# Substitutions in a nanobody against a nuclear transport factor 2 family protein

The target is a bacterial nuclear transport factor 2 family protein.

Target sequence: MKIQNLNVNQLSADVYRNYLSYLKAMDEKDIETYGKFLADDVEMWFNNEQFGIGKETILKGLGEYWQSFVSIEHDLTNIYGTDKNYVLEALNHYKRHDGRDATVKAVAFTDLNYNGKVKSVRLYMDMAPIFK

Starting nanobody (VHH), numbered sequentially along the chain: QVQLVESGGRLVQTGGSLRLSCAASGDTFSIFEMGWFRQAPGKEREFVAAIDWDDGSTYYADSVAGRFTISRDNAKNTVALQMNSLKPEDTAIYYCAALARGRGGLMLEYWGQGTQVTVSS

Modelled complex:
């Protein structure tokens, strides 16, 4: 995870720190830690497709998805919105199993419930560079 | 759409108790959480309490923990805030709020009009 290129951050210090810990868990492929950020009835969408509903289903699916590449590094550029509803603009740096690198622009919408758990994630990115 | 109607706000003495109520109507099957926020004059709206609609878990701001209790009646789509040991700093407009599932994974938020609570010394 890189924060040196972050231009805009509209989150409070506490929510920003929590979000960085959430993103770090993704970069580390740490399923157990990542799951602690999720509401039990969390919902995730990748582009036009529903990735899953419910924490257990989503963690299983993410565990499989994260194995499709060697590594990911979130390179944060902007964070817009409020402490409960925010949007990340990032460059995602992937290392592929075939030894190639791919950098993809990503936009991720996050909604938190009142106890600060992730209730909705909507990710928009071109997946083709990761797998072609 | 969801409509929220609060009731029960009034003037009370320091140390007194008050119960607020909020009734939800409309598309209530989509609600997954309800809560209370408050706003004192010249201050930003702040979180008070929330209740998860599915498992009944409750959450409180530190400033009200141990004094306020949020509860629900799913049969009536109603949530209540029991406020005990009231202090002058609890004086505010109290707003009911609800979180609901929207289309395409959106999270929607609805607000009531607010009810005034005034705690006199």
């Amino acid at each position: 995870m890189k924060i040196q290129n972050l231009n805009v951050n509209q989150l409070s210090a506490d929510v920003y720190r929590n979000y960085l810990s959430y993103l770090k868990a993704m970069d580390e492929k740490d399923i157990e830690t990542y799951g602690k950020f999720l509401a039990d009835d969390v919902e995730m969408w990748f582009n036009n497709e529903q990735f899953g509903i419910g924490k257990e289903t989503i963690l299983k699916g993410l565990g499989e998805y994260w194995q499709s590449f060697v590594s990911i590094e979130h390179d944060l550029t902007n964070i817009y919105g409020t402490d409960k509803n925010y949007v990340l603009e990032a460059l995602n740096h992937y290392k592929r199993h075939d030894g190639r690198d791919a950098t993809v622009k990503a936009v991720a919408f996050t909604d938190l419930n009142y106890n600060g758990k992730v209730k909705s994630v909507r990710l928009y990115m071109d997946m083709a560079p990761i797998f072609k | 759409q969801v409509q929220l109607v609060e009731s029960g706000g009034r003037l009370v003495q320091t140390g007194g108790s008050l119960r607020l109520s909020c009734a939800a109507s409309g598309d209530t099957f989509s609600i997954f959480e309800m809560g209370w926020f408050r706003q004192a004059p010249g201050k930003e709206r702040e979180f008070v309490a929330a209740i998860d609609w599915d498992d009944g878990s409750t959450y409180y701001a530190d400033s009200v923990a141990g004094r306020f209790t949020i509860s629900r009646d799913n049969a009536k789509n109603t949530v209540a805030l029991q406020m005990n040991s009231l202090k002058p700093e609890d004086t505010a407009i109290y707003y009911c709020a609800a979180l609901a599932r929207g289309r395409g994974g959106l999270m929607l938020e609805y607000w009531g009009q607010g009810t005034q609570v005034t705690v006199s010394s």

All structures and effects on binding described here are computed predictions, not measurements.

## 1. Glutamate 33 to glutamine

Changing glutamate 33 to glutamine in the binder's CDR1 increases predicted affinity. Glu33 packs against target Tyr114 and hydrogen bonds to its backbone. Gln33 keeps both interactions and adds a hydrogen bond to target Asn115. An amide can donate hydrogen bonds as well as accept them, which probably suits this loop better than a carboxylate does. An unfavorable approach between binder Asp54 and target Asp41 also disappears. This variant becomes the current lead.

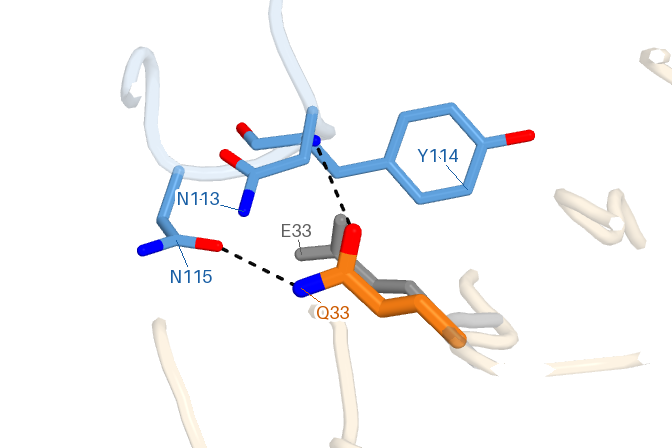
Glutamate 33 (gray) to glutamine (orange), with target Asn113, Tyr114 and Asn115 in blue. In every panel, a dashed line is a polar contact in that particular model; the discussion ignores those that don't recur across predictions.

## 2. Leucine 99 to serine

The substitution of leucine 99 to serine in CDR3 sharply decreases predicted affinity. Leu99 rests against target Asn113 and Tyr114, whereas the serine variant cannot be placed reliably on the target. A small hydroxyl side chain probably cannot replace the packing surface of leucine. The current lead keeps Leu99.

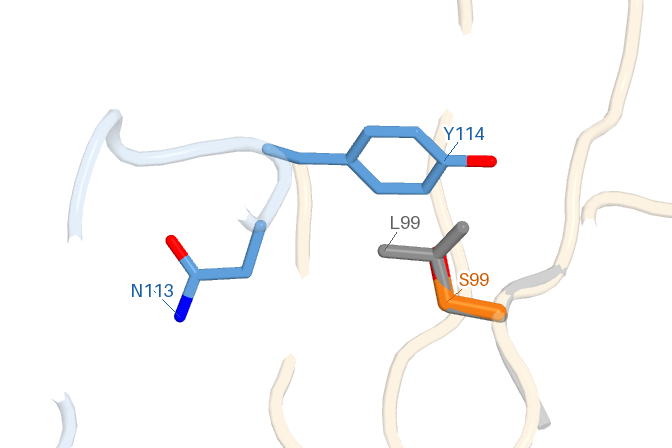
Leucine 99 to serine, with the variant laid onto the earlier pose beside target Asn113 and Tyr114.

## 3. Leucine 99 to phenylalanine

Changing leucine 99 to phenylalanine also brings a large decrease in predicted affinity. No dependable binding arrangement emerges, so the ring's contacts are unknown. Since phenylalanine is hydrophobic too, the result suggests that packing against target Asn113 and Tyr114 depends on shape as well as nonpolar character.

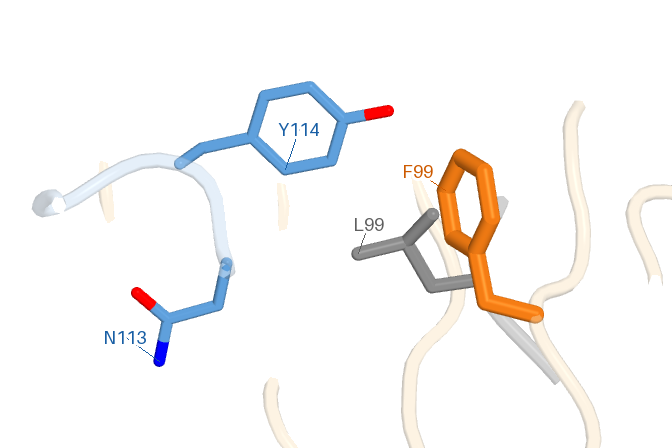
Leucine 99 to phenylalanine, with target Asn113 and Tyr114.

## 4. Alanine 50 to isoleucine

With alanine 50 changed to isoleucine in CDR2, predicted affinity decreases. Both side chains touch target Tyr114, so the extra carbons find no new partner. The alanine methyl group may already fill the available room, leaving a branched residue to crowd the tyrosine. Ala50 stays.

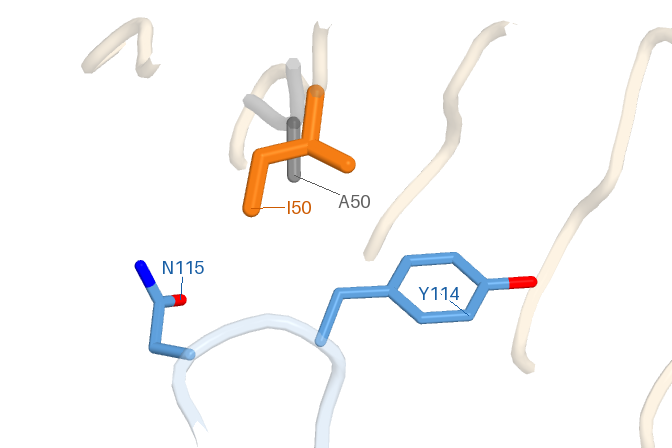
Alanine 50 to isoleucine, with target Tyr114 and Asn115.

## 5. Tyrosine 59 to phenylalanine

The substitution of tyrosine 59 to phenylalanine in CDR2 leaves predicted affinity essentially unchanged. Either ring lies against target Asn115, which suggests that the tyrosine hydroxyl contributes little. With no clear gain, the current lead retains Tyr59.

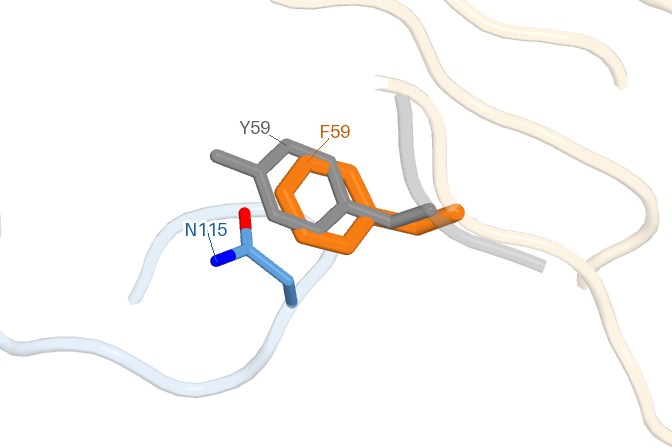
Tyrosine 59 to phenylalanine, with target Asn115.

## 6. Methionine 107 to alanine

Shortening methionine 107 to alanine in CDR3 greatly decreases predicted affinity. The long, flexible methionine lies across Asp111, Leu112 and Lys119 in the target's strands. Alanine still touches Asp111 and Lys119 but no longer reaches Leu112, and it probably buries much less surface. New packing between binder Gln33 and target Asn113 does not compensate, and Met107 is kept.

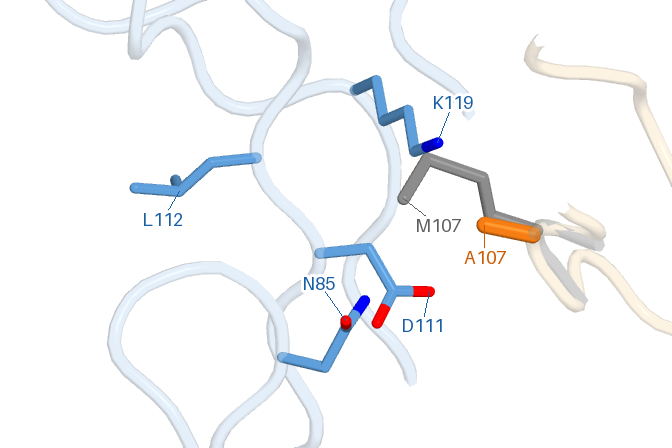
Methionine 107 to alanine, with target Asn85, Asp111, Leu112 and Lys119.

## 7. Leucine 99 to isoleucine

On changing leucine 99 to isoleucine, predicted affinity decreases steeply. The packing of Leu99 against target Asn113 and Tyr114 gives way to an uncertain complex. The two residues are isomers, but isoleucine branches one carbon closer to the backbone. The position therefore seems sensitive to geometry, through either its fit to the target or the conformation of CDR3.

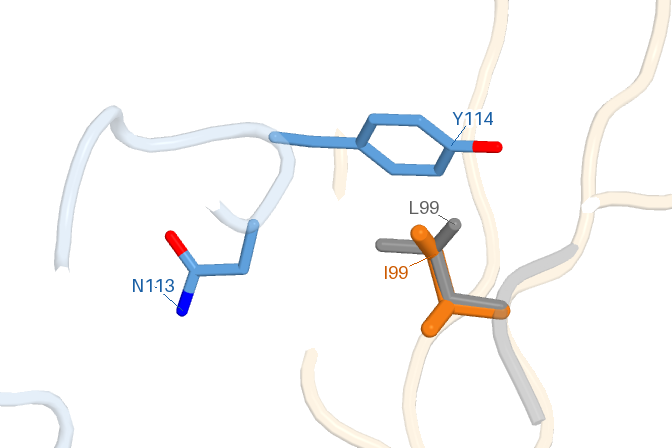
Leucine 99 to isoleucine, with the variant superimposed on the earlier pose beside target Asn113 and Tyr114.

## 8. Phenylalanine 32 to proline

Changing phenylalanine 32 to proline in CDR1 decreases predicted affinity. Phe32 packs against target Lys119, whose long hydrocarbon stem is a reasonable partner for a ring. Proline only grazes that lysine and target Asp41.

The effects also spread. Binder Met107 loses target Leu112, and binder Asp55 approaches the like-charged target Asp40. These costs apparently outweigh new packing of binder Gln33 against target Asn113 and a backbone hydrogen bond from binder Gly105 to target Arg122. Phe32 remains.

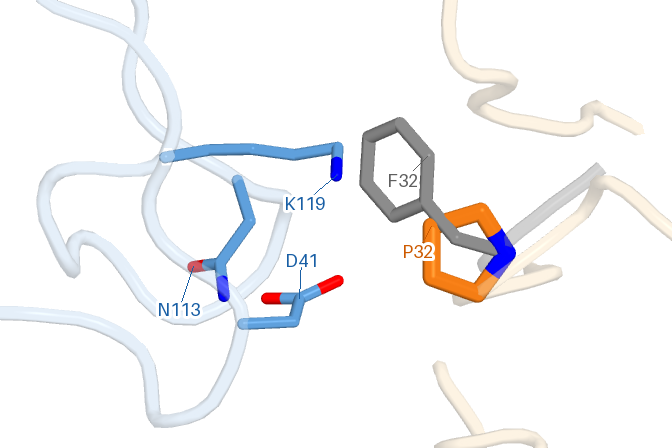
Phenylalanine 32 to proline, with target Asp41, Asn113 and Lys119.

## 9. Leucine 99 to tyrosine

The substitution of leucine 99 to tyrosine causes a large decrease in predicted affinity. As with phenylalanine, the binder's placement is too uncertain to assign contacts. A six-membered ring may be too bulky for the space that leucine occupies beside target Asn113 and Tyr114, and adding a hydroxyl offers no rescue.

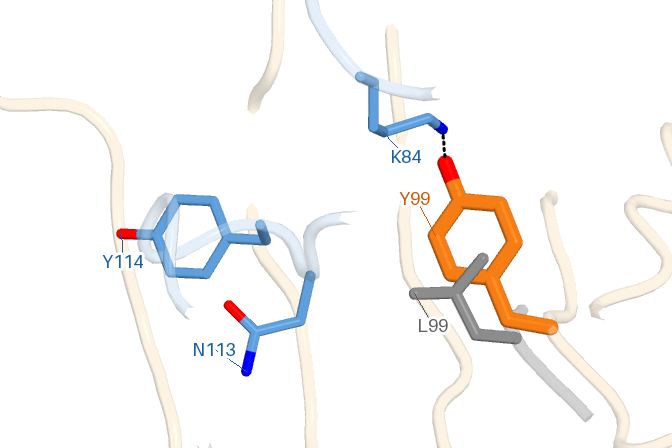
Leucine 99 to tyrosine, with target Lys84, Asn113 and Tyr114.

## 10. Tyrosine 59 to glycine

Changing tyrosine 59 to glycine decreases predicted affinity. Tyr59 leans on target Asn115, while glycine makes no lasting contact with the target. Because phenylalanine is tolerated here, the ring appears to be the useful part, although glycine may also loosen the backbone. The current lead is unchanged.

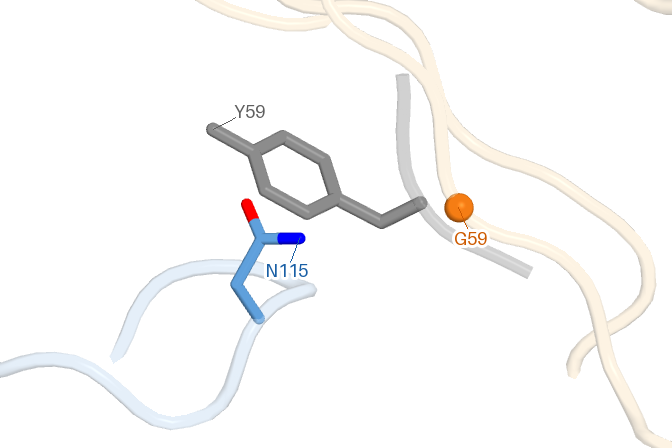
Tyrosine 59 to glycine, with target Asn115.

## 11. Alanine 97 to valine

At the base of CDR3, enlarging alanine 97 to valine sharply decreases predicted affinity. Ala97 touches target Tyr114 in the current lead, but the valine variant yields no trustworthy complex. Two added methyl groups may be more than the space around the tyrosine allows. Ala97 is retained.

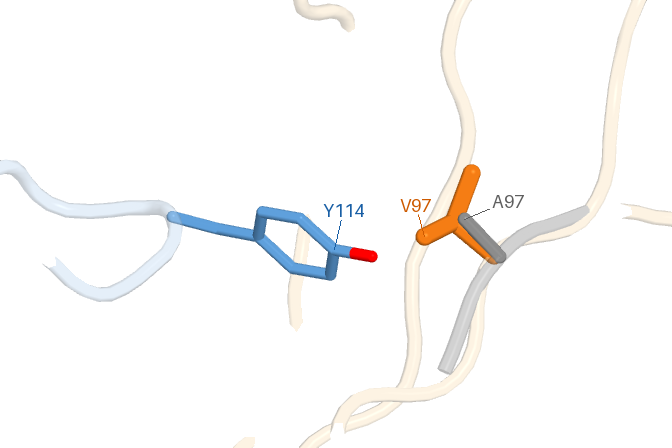
Alanine 97 to valine, with the variant laid onto the earlier pose beside target Tyr114.

## 12. Glutamine 33 to proline

With glutamine 33 changed to proline, predicted affinity decreases greatly. Gln33 packs against target Tyr114 and hydrogen bonds to both its backbone and target Asn115. The proline variant has no well-defined position on the target. Its side chain cannot form those bonds and its ring constrains the CDR1 backbone, either of which could explain the loss. Gln33 stays.

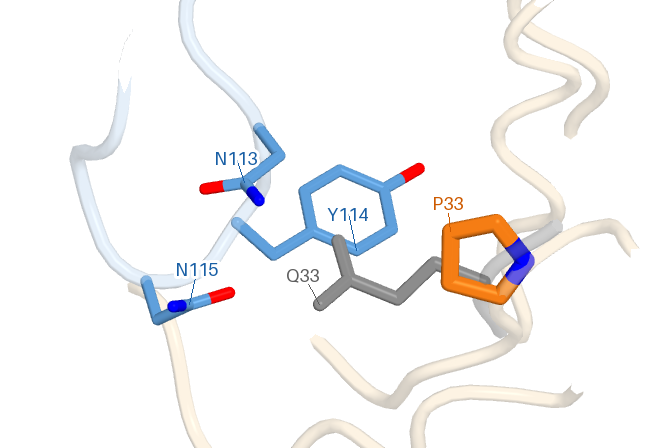
Glutamine 33 to proline, with the variant superimposed on the earlier pose beside target Asn113, Tyr114 and Asn115.

## 13. Glycine 105 to tyrosine

Changing glycine 105 to tyrosine in CDR3 produces a large decrease in predicted affinity. The backbone of Gly105 hydrogen bonds to target Ser120. Tyrosine keeps that bond and adds packing against target Trp45 and Arg122, while binder Leu106 loses its own contact with Arg122.

New contacts thus need not mean a better fit. The ring may displace its neighbor, or the loop may need a backbone conformation that glycine adopts more easily. The current lead keeps Gly105.

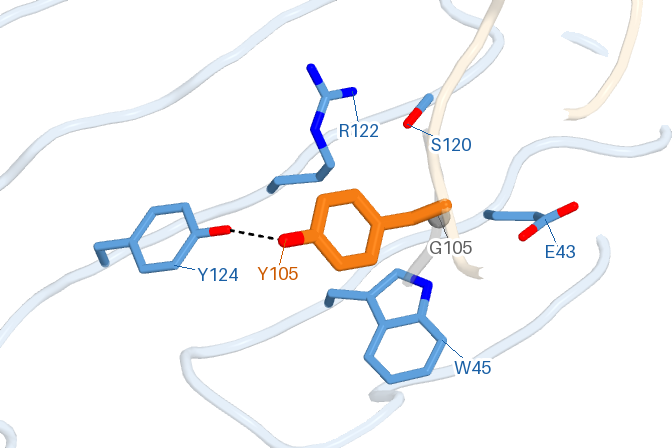
Glycine 105 to tyrosine, with target Glu43, Trp45, Ser120, Arg122 and Tyr124.

## 14. Aspartate 55 to glutamine

The substitution of aspartate 55 to glutamine in CDR2 increases predicted affinity. Neither residue touches the target consistently, so direct contacts do not explain the gain. Asp55 does lie near target Asp40 in the starting design and the Pro32 variant, so removing its charge might ease a longer-range repulsion. This variant, carrying Gln33 and Gln55, becomes the current lead.

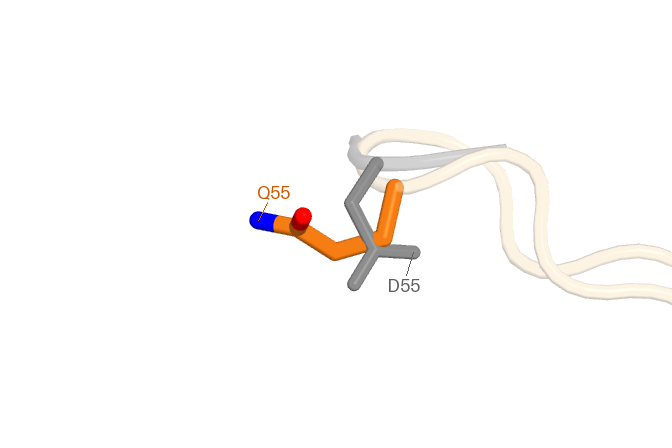
Aspartate 55 to glutamine, with no target residue close enough to be drawn.

## 15. Phenylalanine 32 to aspartate

Changing phenylalanine 32 to aspartate decreases predicted affinity. Aspartate preserves the contact with target Lys119 and forms a salt bridge to it, but also places a negative charge near target Asp41. As with proline at this position, binder Met107 loses target Leu112.

Binder Gln33 and Glu109 gain packing against target Asn113 and Tyr114, respectively. Even so, the lost ring and the new repulsion seem to cost more than these contacts return, and Phe32 is kept.

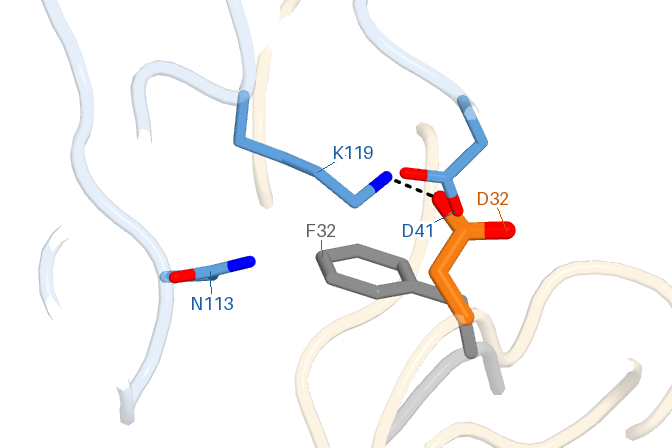
Phenylalanine 32 to aspartate, with target Asp41, Asn113 and Lys119.

## 16. Leucine 99 to histidine

On changing leucine 99 to histidine, predicted affinity decreases, though less severely than with the other substitutions here. Histidine still packs against target Asn113 and Tyr114. Nearby, binder Ala98 gains a backbone hydrogen bond to Tyr114, while binder Ala97 loses contact with it. The compact five-membered ring seems to fit only with some rearrangement around the tyrosine. Leu99 remains.

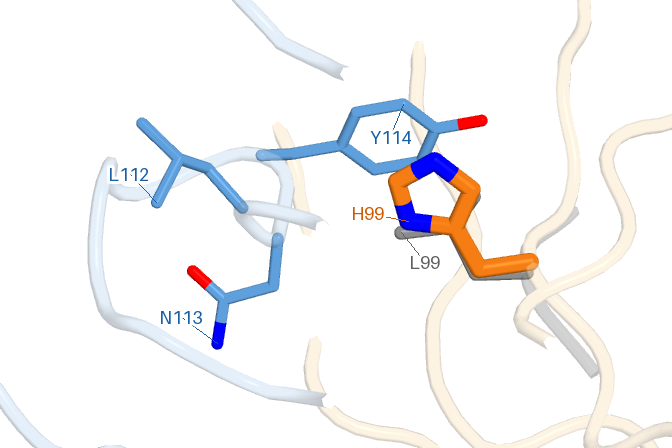
Leucine 99 to histidine, with target Leu112, Asn113 and Tyr114.

## 17. Glycine 35 to glutamine

Changing glycine 35 to glutamine in CDR1 greatly decreases predicted affinity. Gly35 only brushes target Tyr114. With glutamine, the nanobody sits differently on the target, and the new side chain hydrogen bonds to target Gln50. Glycine probably matters for the room it leaves, and filling that room may exclude Tyr114. The substitution is not carried forward.

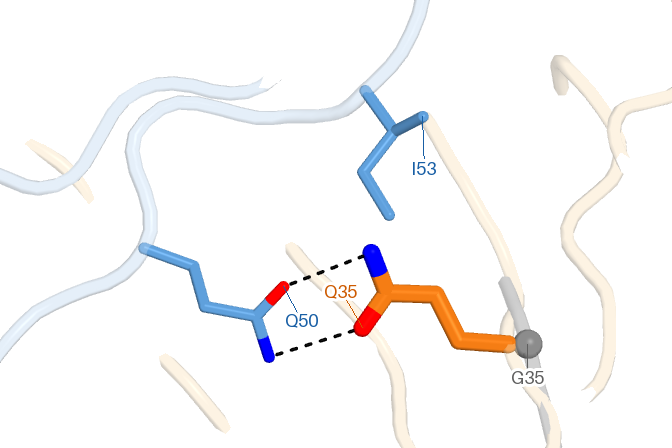
Glycine 35 to glutamine, with the old binder laid onto the new pose beside target Gln50 and Ile53.

## The final design and what the predictions favor

The best design is variant 14, which combines glutamate 33 to glutamine with aspartate 55 to glutamine. Its predicted affinity is much higher than that of the starting nanobody, and its interface is modelled with confidence.

Final sequence: QVQLVESGGRLVQTGGSLRLSCAASGDTFSIFQMGWFRQAPGKEREFVAAIDWDQGSTYYADSVAGRFTISRDNAKNTVALQMNSLKPEDTAIYYCAALARGRGGLMLEYWGQGTQVTVSS

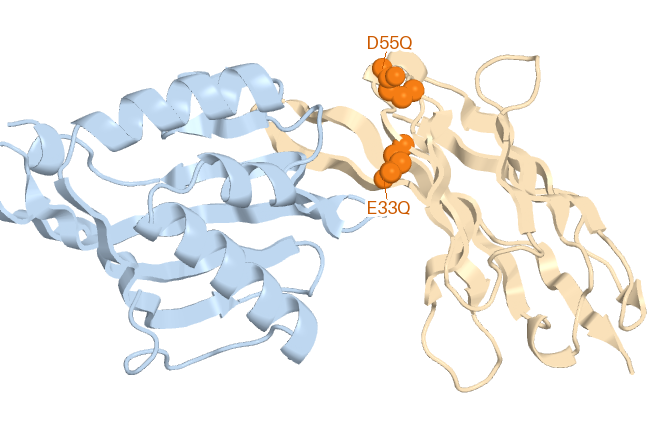
The final complex, with the target in pale blue, the binder in pale orange and the side chains that differ from the start as orange spheres.

The predictions favor a binder that fits closely around target Tyr114. Binder Gln33, Phe37, Ala50, Ala97 and Leu99 pack against this loop residue, and Glu109 hydrogen bonds to it, although Phe37 and Glu109 are untested by substitution. Of the residues tried, position 33 does best with a neutral amide that also reaches target Asn115, and position 99 with leucine. Positions 35, 50 and 97 favor their small glycine and alanine residues.

Around this center, the predictions favor aromatic rings at binder positions 32 and 59, against target Lys119 and Asn115, respectively. Along the target's strands, they favor a long methionine at binder position 107 to reach Leu112, and glycine at 105 beside Ser120. At binder position 55, neutral glutamine is preferred to aspartate despite making no steady contact.

The changes to avoid are added bulk around target Tyr114, proline at binder positions 32 and 33, truncation at 59, 99 or 107, and a large ring at 105. Acidic side chains near target Asp40 and Asp41 also appear unfavorable, even where they can form a salt bridge.